A methionine sits on the surface of this target, a response regulatory domain-containing protein from the Parcubacteria group. With two nearby isoleucines it forms a small hydrophobic patch bordered by polar and charged side chains, and an 81-residue minibinder lays two helices across it. All structures and binding outcomes here come from computational prediction, and none from experiment.

Target sequence: MHKRKVLIGEDEKNISEMYKIAFEKFGYNAVTASNGKEVIDVAQKELPDIVLLDINMPIKDGFQVLKDISEQEDIYQIFRSIPVVILSNYNNPQDIDYCMRMGAQDYIIKSEWTPADIVKKIDDLLNDL

Starting binder: NEENEEKKRLSRELERKAKKVFREVSSQYEEVKKRLEEVEEELEEEEDEELEEEEEELKEKLERIQLKLLWLQELIIELSQ

Modelled complex:
């Protein structure tokens, strides 16, 4: 059985480990990155089925990752078949609109969903594609 | 069967990891709570706009940490079954 692979872009280690545990419980291979540059590097190396991208990361935040994907051909090629789902603490309509226009697959407010709920949303999304 | 036993081993491993994360987040909770108590004591003695801002930030941070602890407890319970 082929395991799906999720890349979790999250700078806070305890949060990224919590998500990793939740995904692994549901049978995923989970890899992590702690900043936006690392997200791009790890995505190129691991070729995940989906990326969960926290907006608030050091060095290169989630907005900048989306912008790089949309504007840089070499980065676009890495992500062309890899959906990117945004995670944020805030429900800001302008940020949501920007992320969706830049190609994000979905935008999830972290405080509204348990880690298990997020896994189920991701699983449903991948099943629909 | 062998597949069922492997799932049990994974669940035990993940449970140990979740408990470790729970302990780490619990330590963060106590640290923030202690700082909040200090700020509240200082504000009882003297008004300070910067401390009032810190008090609000610490309260919001505690709420977020409490939510993480709740989610970790639920995850640990599910992994232990």
């Amino acid at each position: 059985m082929h395991k799906r692979k999720v890349l979790i872009g999250e700078d806070e280690k305890n949060i990224s480990e919590m998500y990793k545990i939740a995904f692994e419980k549901f049978g995923y291979n989970a890899v992590t990155a702690s900043n936006g540059k690392e997200v791009i590097d790890v995505a190129q190396k691991e070729l995940p089925d989906i990326v969960l991208l926290d907006i608030n990361m050091p060095i290169k935040d989630g907005f900048q990752v989306l912008k790089d994907i949309s504007e840089q051909e070499d980065i676009y090629q890495i992500f062309r078949s890899i959906p990117v789902v945004i995670l944020s603490n805030y429900n800001n309509p302008q940020d949501i609109d920007y992320c969706m226009r830049m190609g994000a697959q979905d935008y999830i407010i972290k405080s509204e969903w348990t880690p298990a709920d997020i896994v189920k949303k991701i699983d449903d999304l991948l099943n629909d594609l | 069967n062998e597949e069922n036993e492997e799932k049990k081993r994974l669940s035990r491993e993940l449970e140990r990891k979740a408990k470790k994360v729970f302990r780490e987040v619990s330590s963060q909770y106590e640290e923030v709570k202690k700082r909040l108590e200090e700020v509240e004591e200082e504000l009882e003695e003297e008004e300070d706009e910067e401390l009032e801002e810190e008090e609000e930030e610490l309260k919001e941070k505690l709420e977020r940490i409490q939510l993480k602890l709740l989610w970790l407890q639920e995850l640990i319970i599910e992994l232990s079954q």

The methionine is target M18, covered by binder W71 and L72 from the second helix. On that same helix, K68 and E78 form salt bridges with target E12 and K25, respectively. From the first helix, L14 and K17 rest on target I21, while V21, V25 and Q28 gather around target N14. Each round makes substitutions in the running best, which at first is this starting binder.

Problem: What does L10R+V21L+L72F+L75K do to the complex?

Solution: Predicted binding is far weaker, and the binder has no reliable placement. Binder L75 originally lies against target I21, so lysine may bring a charge onto a hydrophobic surface, although any of the substitutions could contribute.

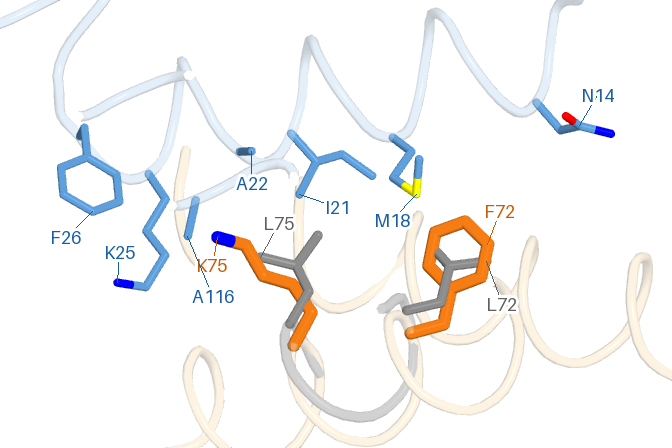
L75K and L72F on the earlier pose near target M18, I21 and K25, with old side chains gray, new ones orange and target residues blue. These views use one predicted model apiece and draw its polar contacts as dashes; some don't hold up in repeat predictions, and the text doesn't count them.

Problem: How does the first helix take L10F+L14M+K17Y?

Solution: The set is computed to be highly unfavorable, leaving the pose uncertain. Binder L14 normally fits against target I21, E24 and K25, with K17 sharing the isoleucine. Longer or bulkier replacements may not suit that space.

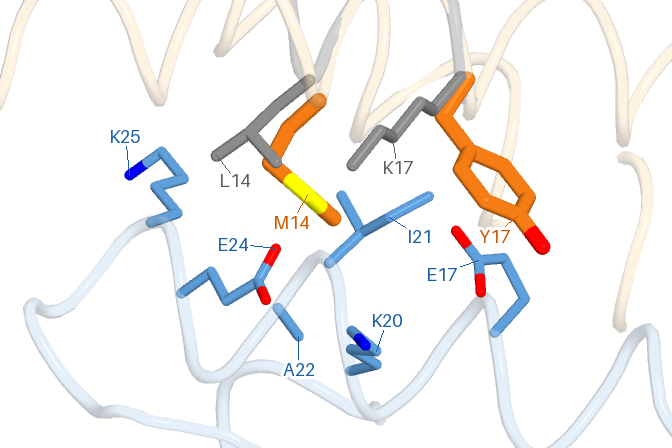
K17Y and L14M overlaid on the earlier pose beside target I21, E24 and K25.

Problem: What follows from Q28D+K68A+W71F+L79Y?

Solution: The modelled interaction gets much weaker, and no new contacts can be trusted. Binder Q28 starts out hydrogen-bonded to target N14. Aspartate is shorter and adds negative charge near target E12 just as K68's positive charge disappears, a plausible cost.

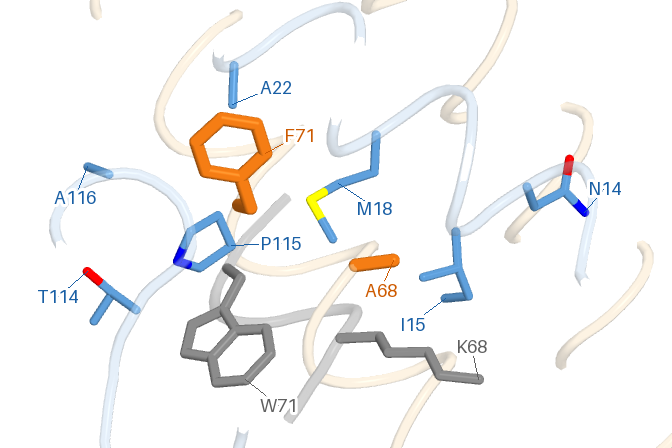
W71F and K68A with target I15, M18 and P115.

Problem: Does L14V+V21L+V25I+L79Y help or hurt?

Solution: It is predicted to destabilize the complex greatly, with no settled pose. Binder V21 and V25 both lie against target N14, so enlarging them may crowd it, while valine at binder position 14 may fall short of target I21.

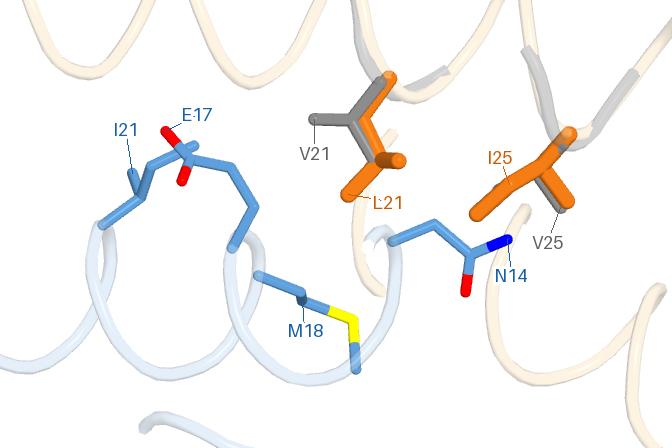
V21L and V25I on the earlier pose, next to target N14 and E17.

Problem: Where does L14Y+E74D+L75F lead?

Solution: To far weaker predicted binding, without a dependable structure. Binder E74 only grazes target T114, whereas both leucines press on target I21. Two aromatic rings around that isoleucine seem the likelier difficulty.

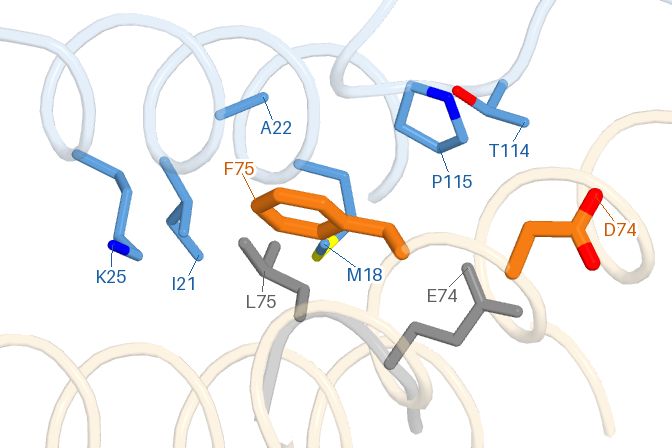
L75F and E74D with target I21, K25 and T114.

Problem: How does V25A+W71Y+L79Y fare?

Solution: This round is computed to be very unfavorable, and the binder's position becomes unclear. Its W71 originally spans target M18, W113, T114 and P115. Tyrosine offers less surface and brings a hydroxyl that may find no partner there.

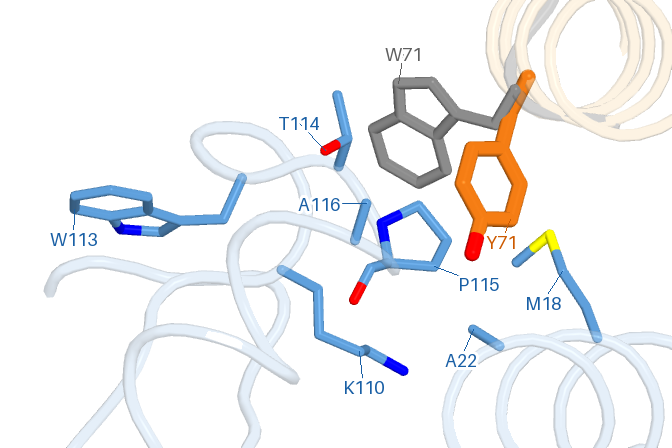
W71Y placed on the earlier pose among target M18, W113 and P115.

Problem: What should we expect from A18Y+L67H+W71E?

Solution: The complex is predicted to be strongly destabilized, with no convincing arrangement. Binder A18 and L67 make only glancing contacts beforehand. Suspicion falls on glutamate, which replaces the large ring over target M18 with a charge that prefers water.

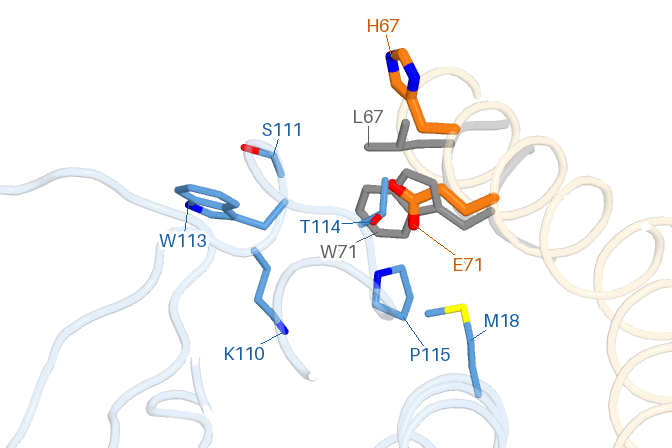
W71E and L67H on the earlier pose near target M18, S111 and P115.

Problem: And L14Y+K68L+W71E+L72Q?

Solution: Predicted binding is again much weaker and the pose unresolved, so the starting binder remains the running best. Both binder residues covering target M18 become polar, probably sacrificing the benefit of burying hydrophobic surfaces together.

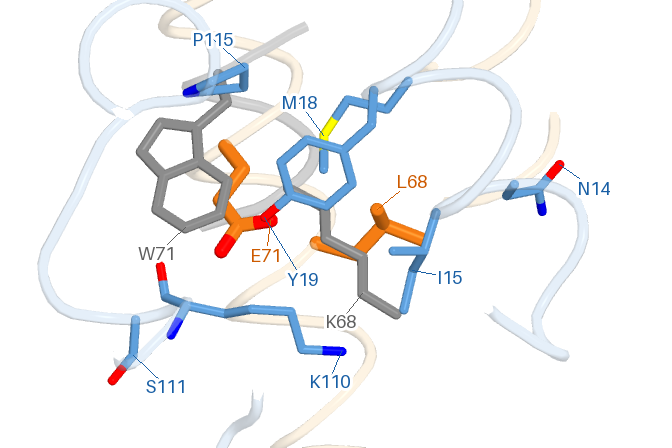
W71E and K68L with target I15, M18 and P115.

Problem: What happens with E24S+V25A+K68A?

Solution: The modelled interaction gets stronger, and all three substitutions enter the running best. Binder S24 hydrogen-bonds to target N14, where glutamate had no lasting contact, and A25 still touches that asparagine. A68 gives up the salt bridge to target E12, but binder K61 takes it over and Q28 adds a hydrogen bond there. Binder R64 also pairs with target E10, while L75 leaves target I21. Smaller side chains may let the helices settle differently.

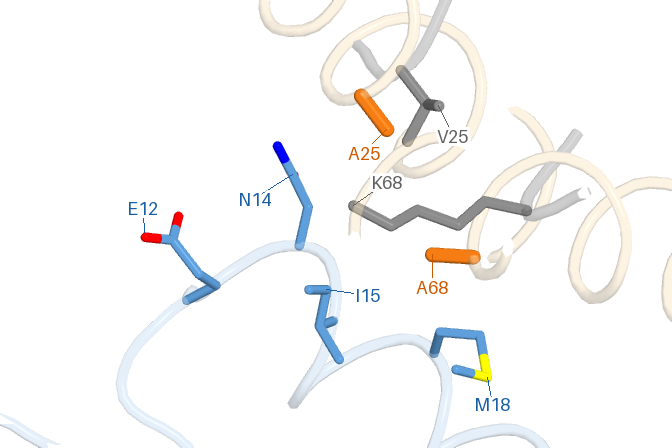
K68A and V25A beside target E12, N14 and I15.

Problem: From this new base, what does E13R+R64M+L72F do?

Solution: It is computed to be strongly unfavorable. Binder R64 forms salt bridges with target E10, D11 and D54, whereas methionine only rests against target I15 and N89. The newly gained polar contacts of binder S24, Q28 and K61 also vanish. R13 stays off the interface, and F72 touches target M18 as leucine does. Either the lost charge or the larger ring could be shifting the binder.

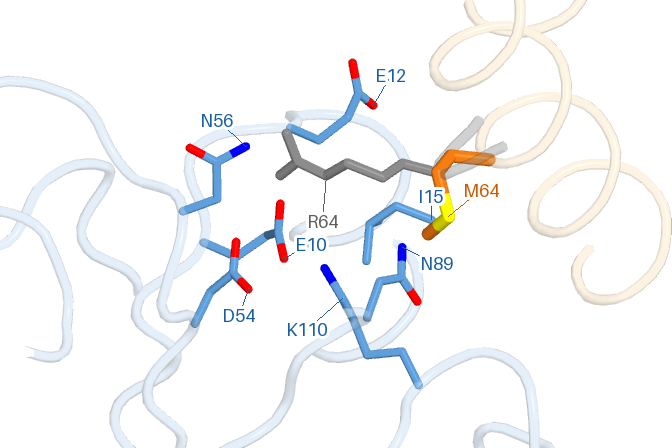
R64M among target E10, I15, D54 and N89.

Problem: How about L14D+A18I+R64Y+L75Y?

Solution: Predicted binding falls sharply, and no clear pose emerges. Tyrosine cannot keep binder R64's salt bridges, and aspartate puts an acid where leucine meets target I21 and E24. Lost packing and charge repulsion are both possible.

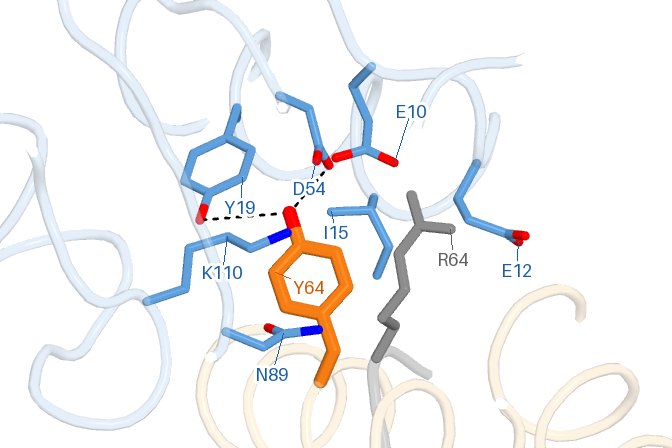
R64Y with target E10, D54 and K110.

Problem: What comes of R64M+L72F+L79Y?

Solution: A much weaker modelled interaction. Binder M64 trades the salt bridges for contact with target I15 and K110, and Y79 stays on target K25. F72 reaches target I21 as well as M18, but binder W71 loses its hydrogen bond to the backbone of target W113. The added ring may be displacing its neighbour.

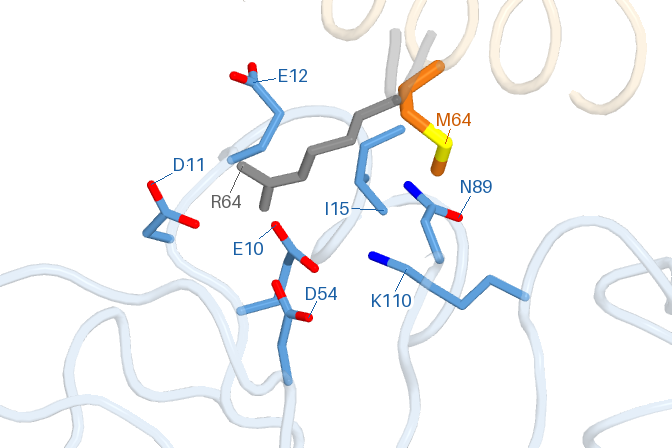
R64M near target E10, D11, I15 and K110.

Problem: Which way does E57Y+E60A+K61L+R64L move the prediction?

Solution: It is predicted to stabilize the complex and becomes the running best. Binder Y57 gains a hydrogen bond to target E12, against which L61 now packs in place of a salt bridge. A60 exchanges a hydrogen bond to target N56 for contact with N89 and Y90, and binder E56 also engages that tyrosine. L64 lies against target I15 and K110, and binder K17 gains a salt bridge to target E24.

Arginine's salt bridges are therefore dispensable in this setting. Its charge sat close to target K110, so relief from repulsion, together with the new packing, may repay their loss. No single substitution can take the credit.

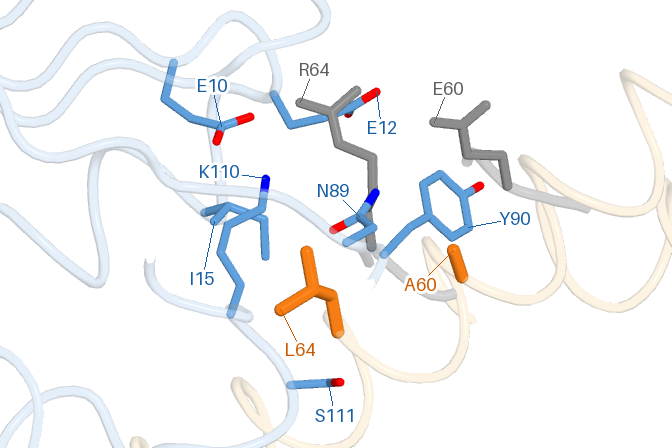
R64L and E60A with target I15, N89, Y90 and K110.

Problem: What does L64M+L67M+L79Y change?

Solution: Predicted binding is about the same, so the running best stands. Binder M64 keeps leucine's partners, M67 moves from target S111 to M18 and P115, and Y79 hydrogen-bonds to target K25. Lost packing at target Y90 and S111 may offset these gains. Methionine at binder position 64 appears acceptable here, which casts more suspicion on L72F in the earlier rounds.

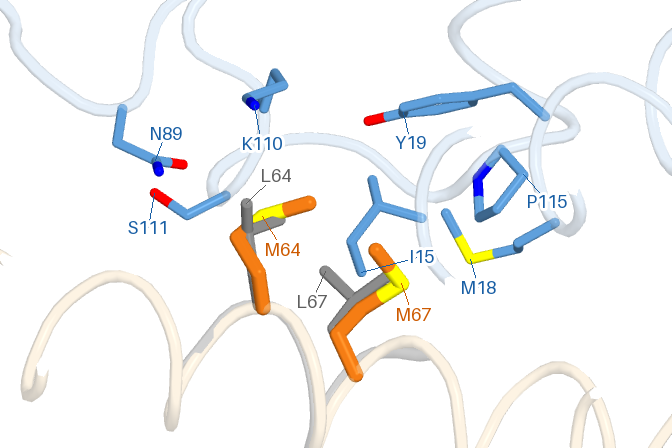
L64M and L67M beside target I15, M18, K110 and P115.

Problem: How does the complex respond to L10H+L67M+W71F?

Solution: The set is computed to be roughly neutral and is not kept. Binder F71 touches target M18, A22 and P115 just as tryptophan does, M67 extends to target W113 and P115, and H10 remains peripheral. A smaller nonpolar ring seems sufficient, at least with methionine beside it.

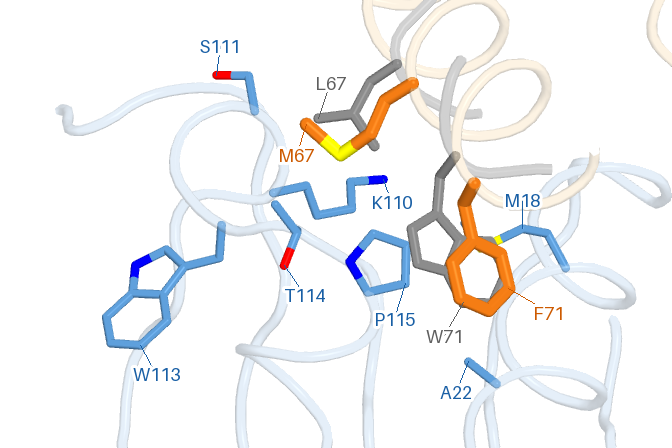
W71F and L67M among target M18, A22, W113 and P115.

Problem: What is the effect of E56A+E63R+L72F+L75A?

Solution: The modelled interaction gets weaker. Binder A56 largely lets go of target Y90, R63 leaves target S111, and A75 no longer reaches target K25. Although F72 gains contact with target M18 and I21, binder L14 loses that isoleucine and K17 loses its salt bridge, again suggesting that the ring disturbs its neighbours.

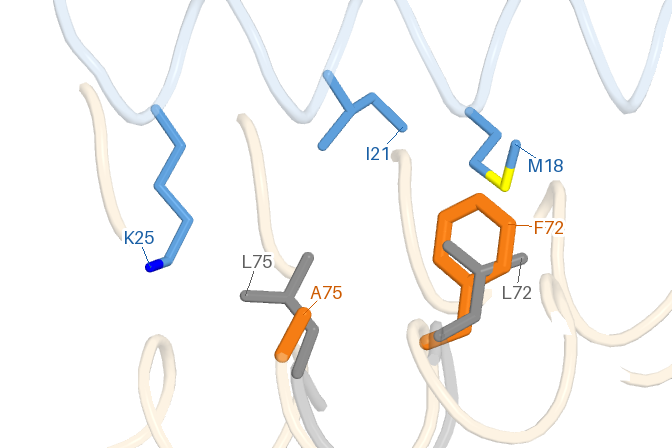
L72F and L75A with target M18, I21 and K25.

Problem: How does E56D+Y57W+L64M compare?

Solution: Predicted binding is essentially unchanged, and the running best stays. Binder M64 preserves leucine's contacts, but D56 only brushes target Y90, and W57 loses the hydrogen bond to target E12. The contacts do not explain why these losses cost so little.

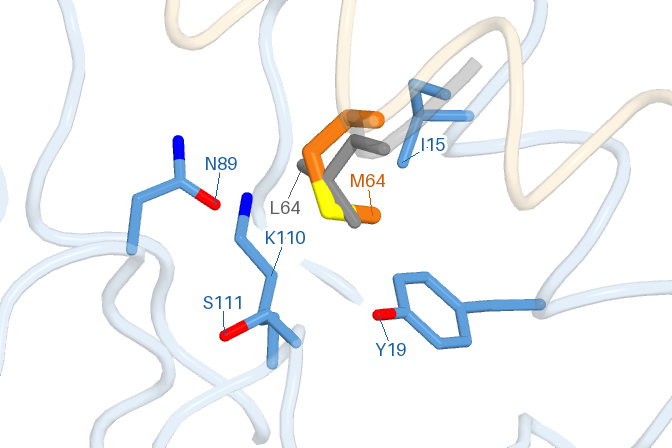
L64M near target I15, N89 and K110.

Problem: What results from L14F+Y57N+I65P?

Solution: It is predicted to destabilize the complex severely. Binder F14 keeps target E24 and K25 but loses I21, N57 drops the bond to target E12, and contacts with target N89 and Y90 are lost. Proline lacks the backbone hydrogen that a helix needs, so it may distort the second helix.

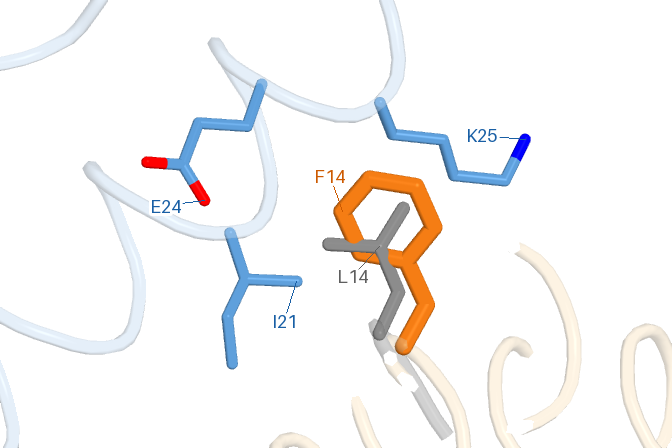
L14F beside target I21, E24 and K25.

The best design overall carries E24S+V25A+K68A and E57Y+E60A+K61L+R64L, and its predicted binding is far stronger than that of the starting binder.

Final binder: NEENEEKKRLSRELERKAKKVFRSASSQYEEVKKRLEEVEEELEEEEDEELEEEEEYLKALLELIQLALLWLQELIIELSQ

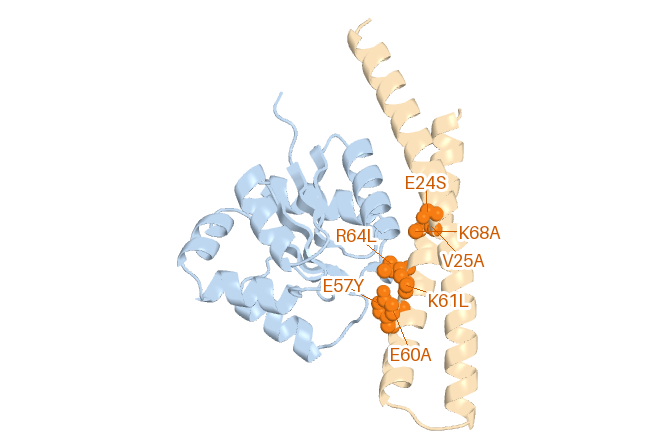
The final complex, with the target pale blue, the binder pale orange and side chains that differ from the start as orange spheres.

What, then, does this target want? The predictions favor a nonpolar aromatic ring at binder position 71, tryptophan or possibly phenylalanine, over target M18, A22 and P115. They favor leucine at binder positions 14 and 75, near target I21 and K25, and leucine or methionine at 64, against target I15 and K110, when accompanied by binder A60 and L61. Small side chains at binder positions 24, 25 and 68 suit the modelled fit as a group. Around this core, binder S24 and Q28 hydrogen-bond to target N14, Q28 and the apparently replaceable Y57 engage target E12, and binder K17 and E78 pair with target E24 and K25.

The predictions disfavor sets that put charge on the hydrophobic patch, replace binder L14 or L75, enlarge the binder's valines beside target N14, place phenylalanine at binder position 72, or put proline within a helix. Because every substitution is tested alongside others, these preferences remain inferences, but together they point to a close hydrophobic fit with polar partners at its rim.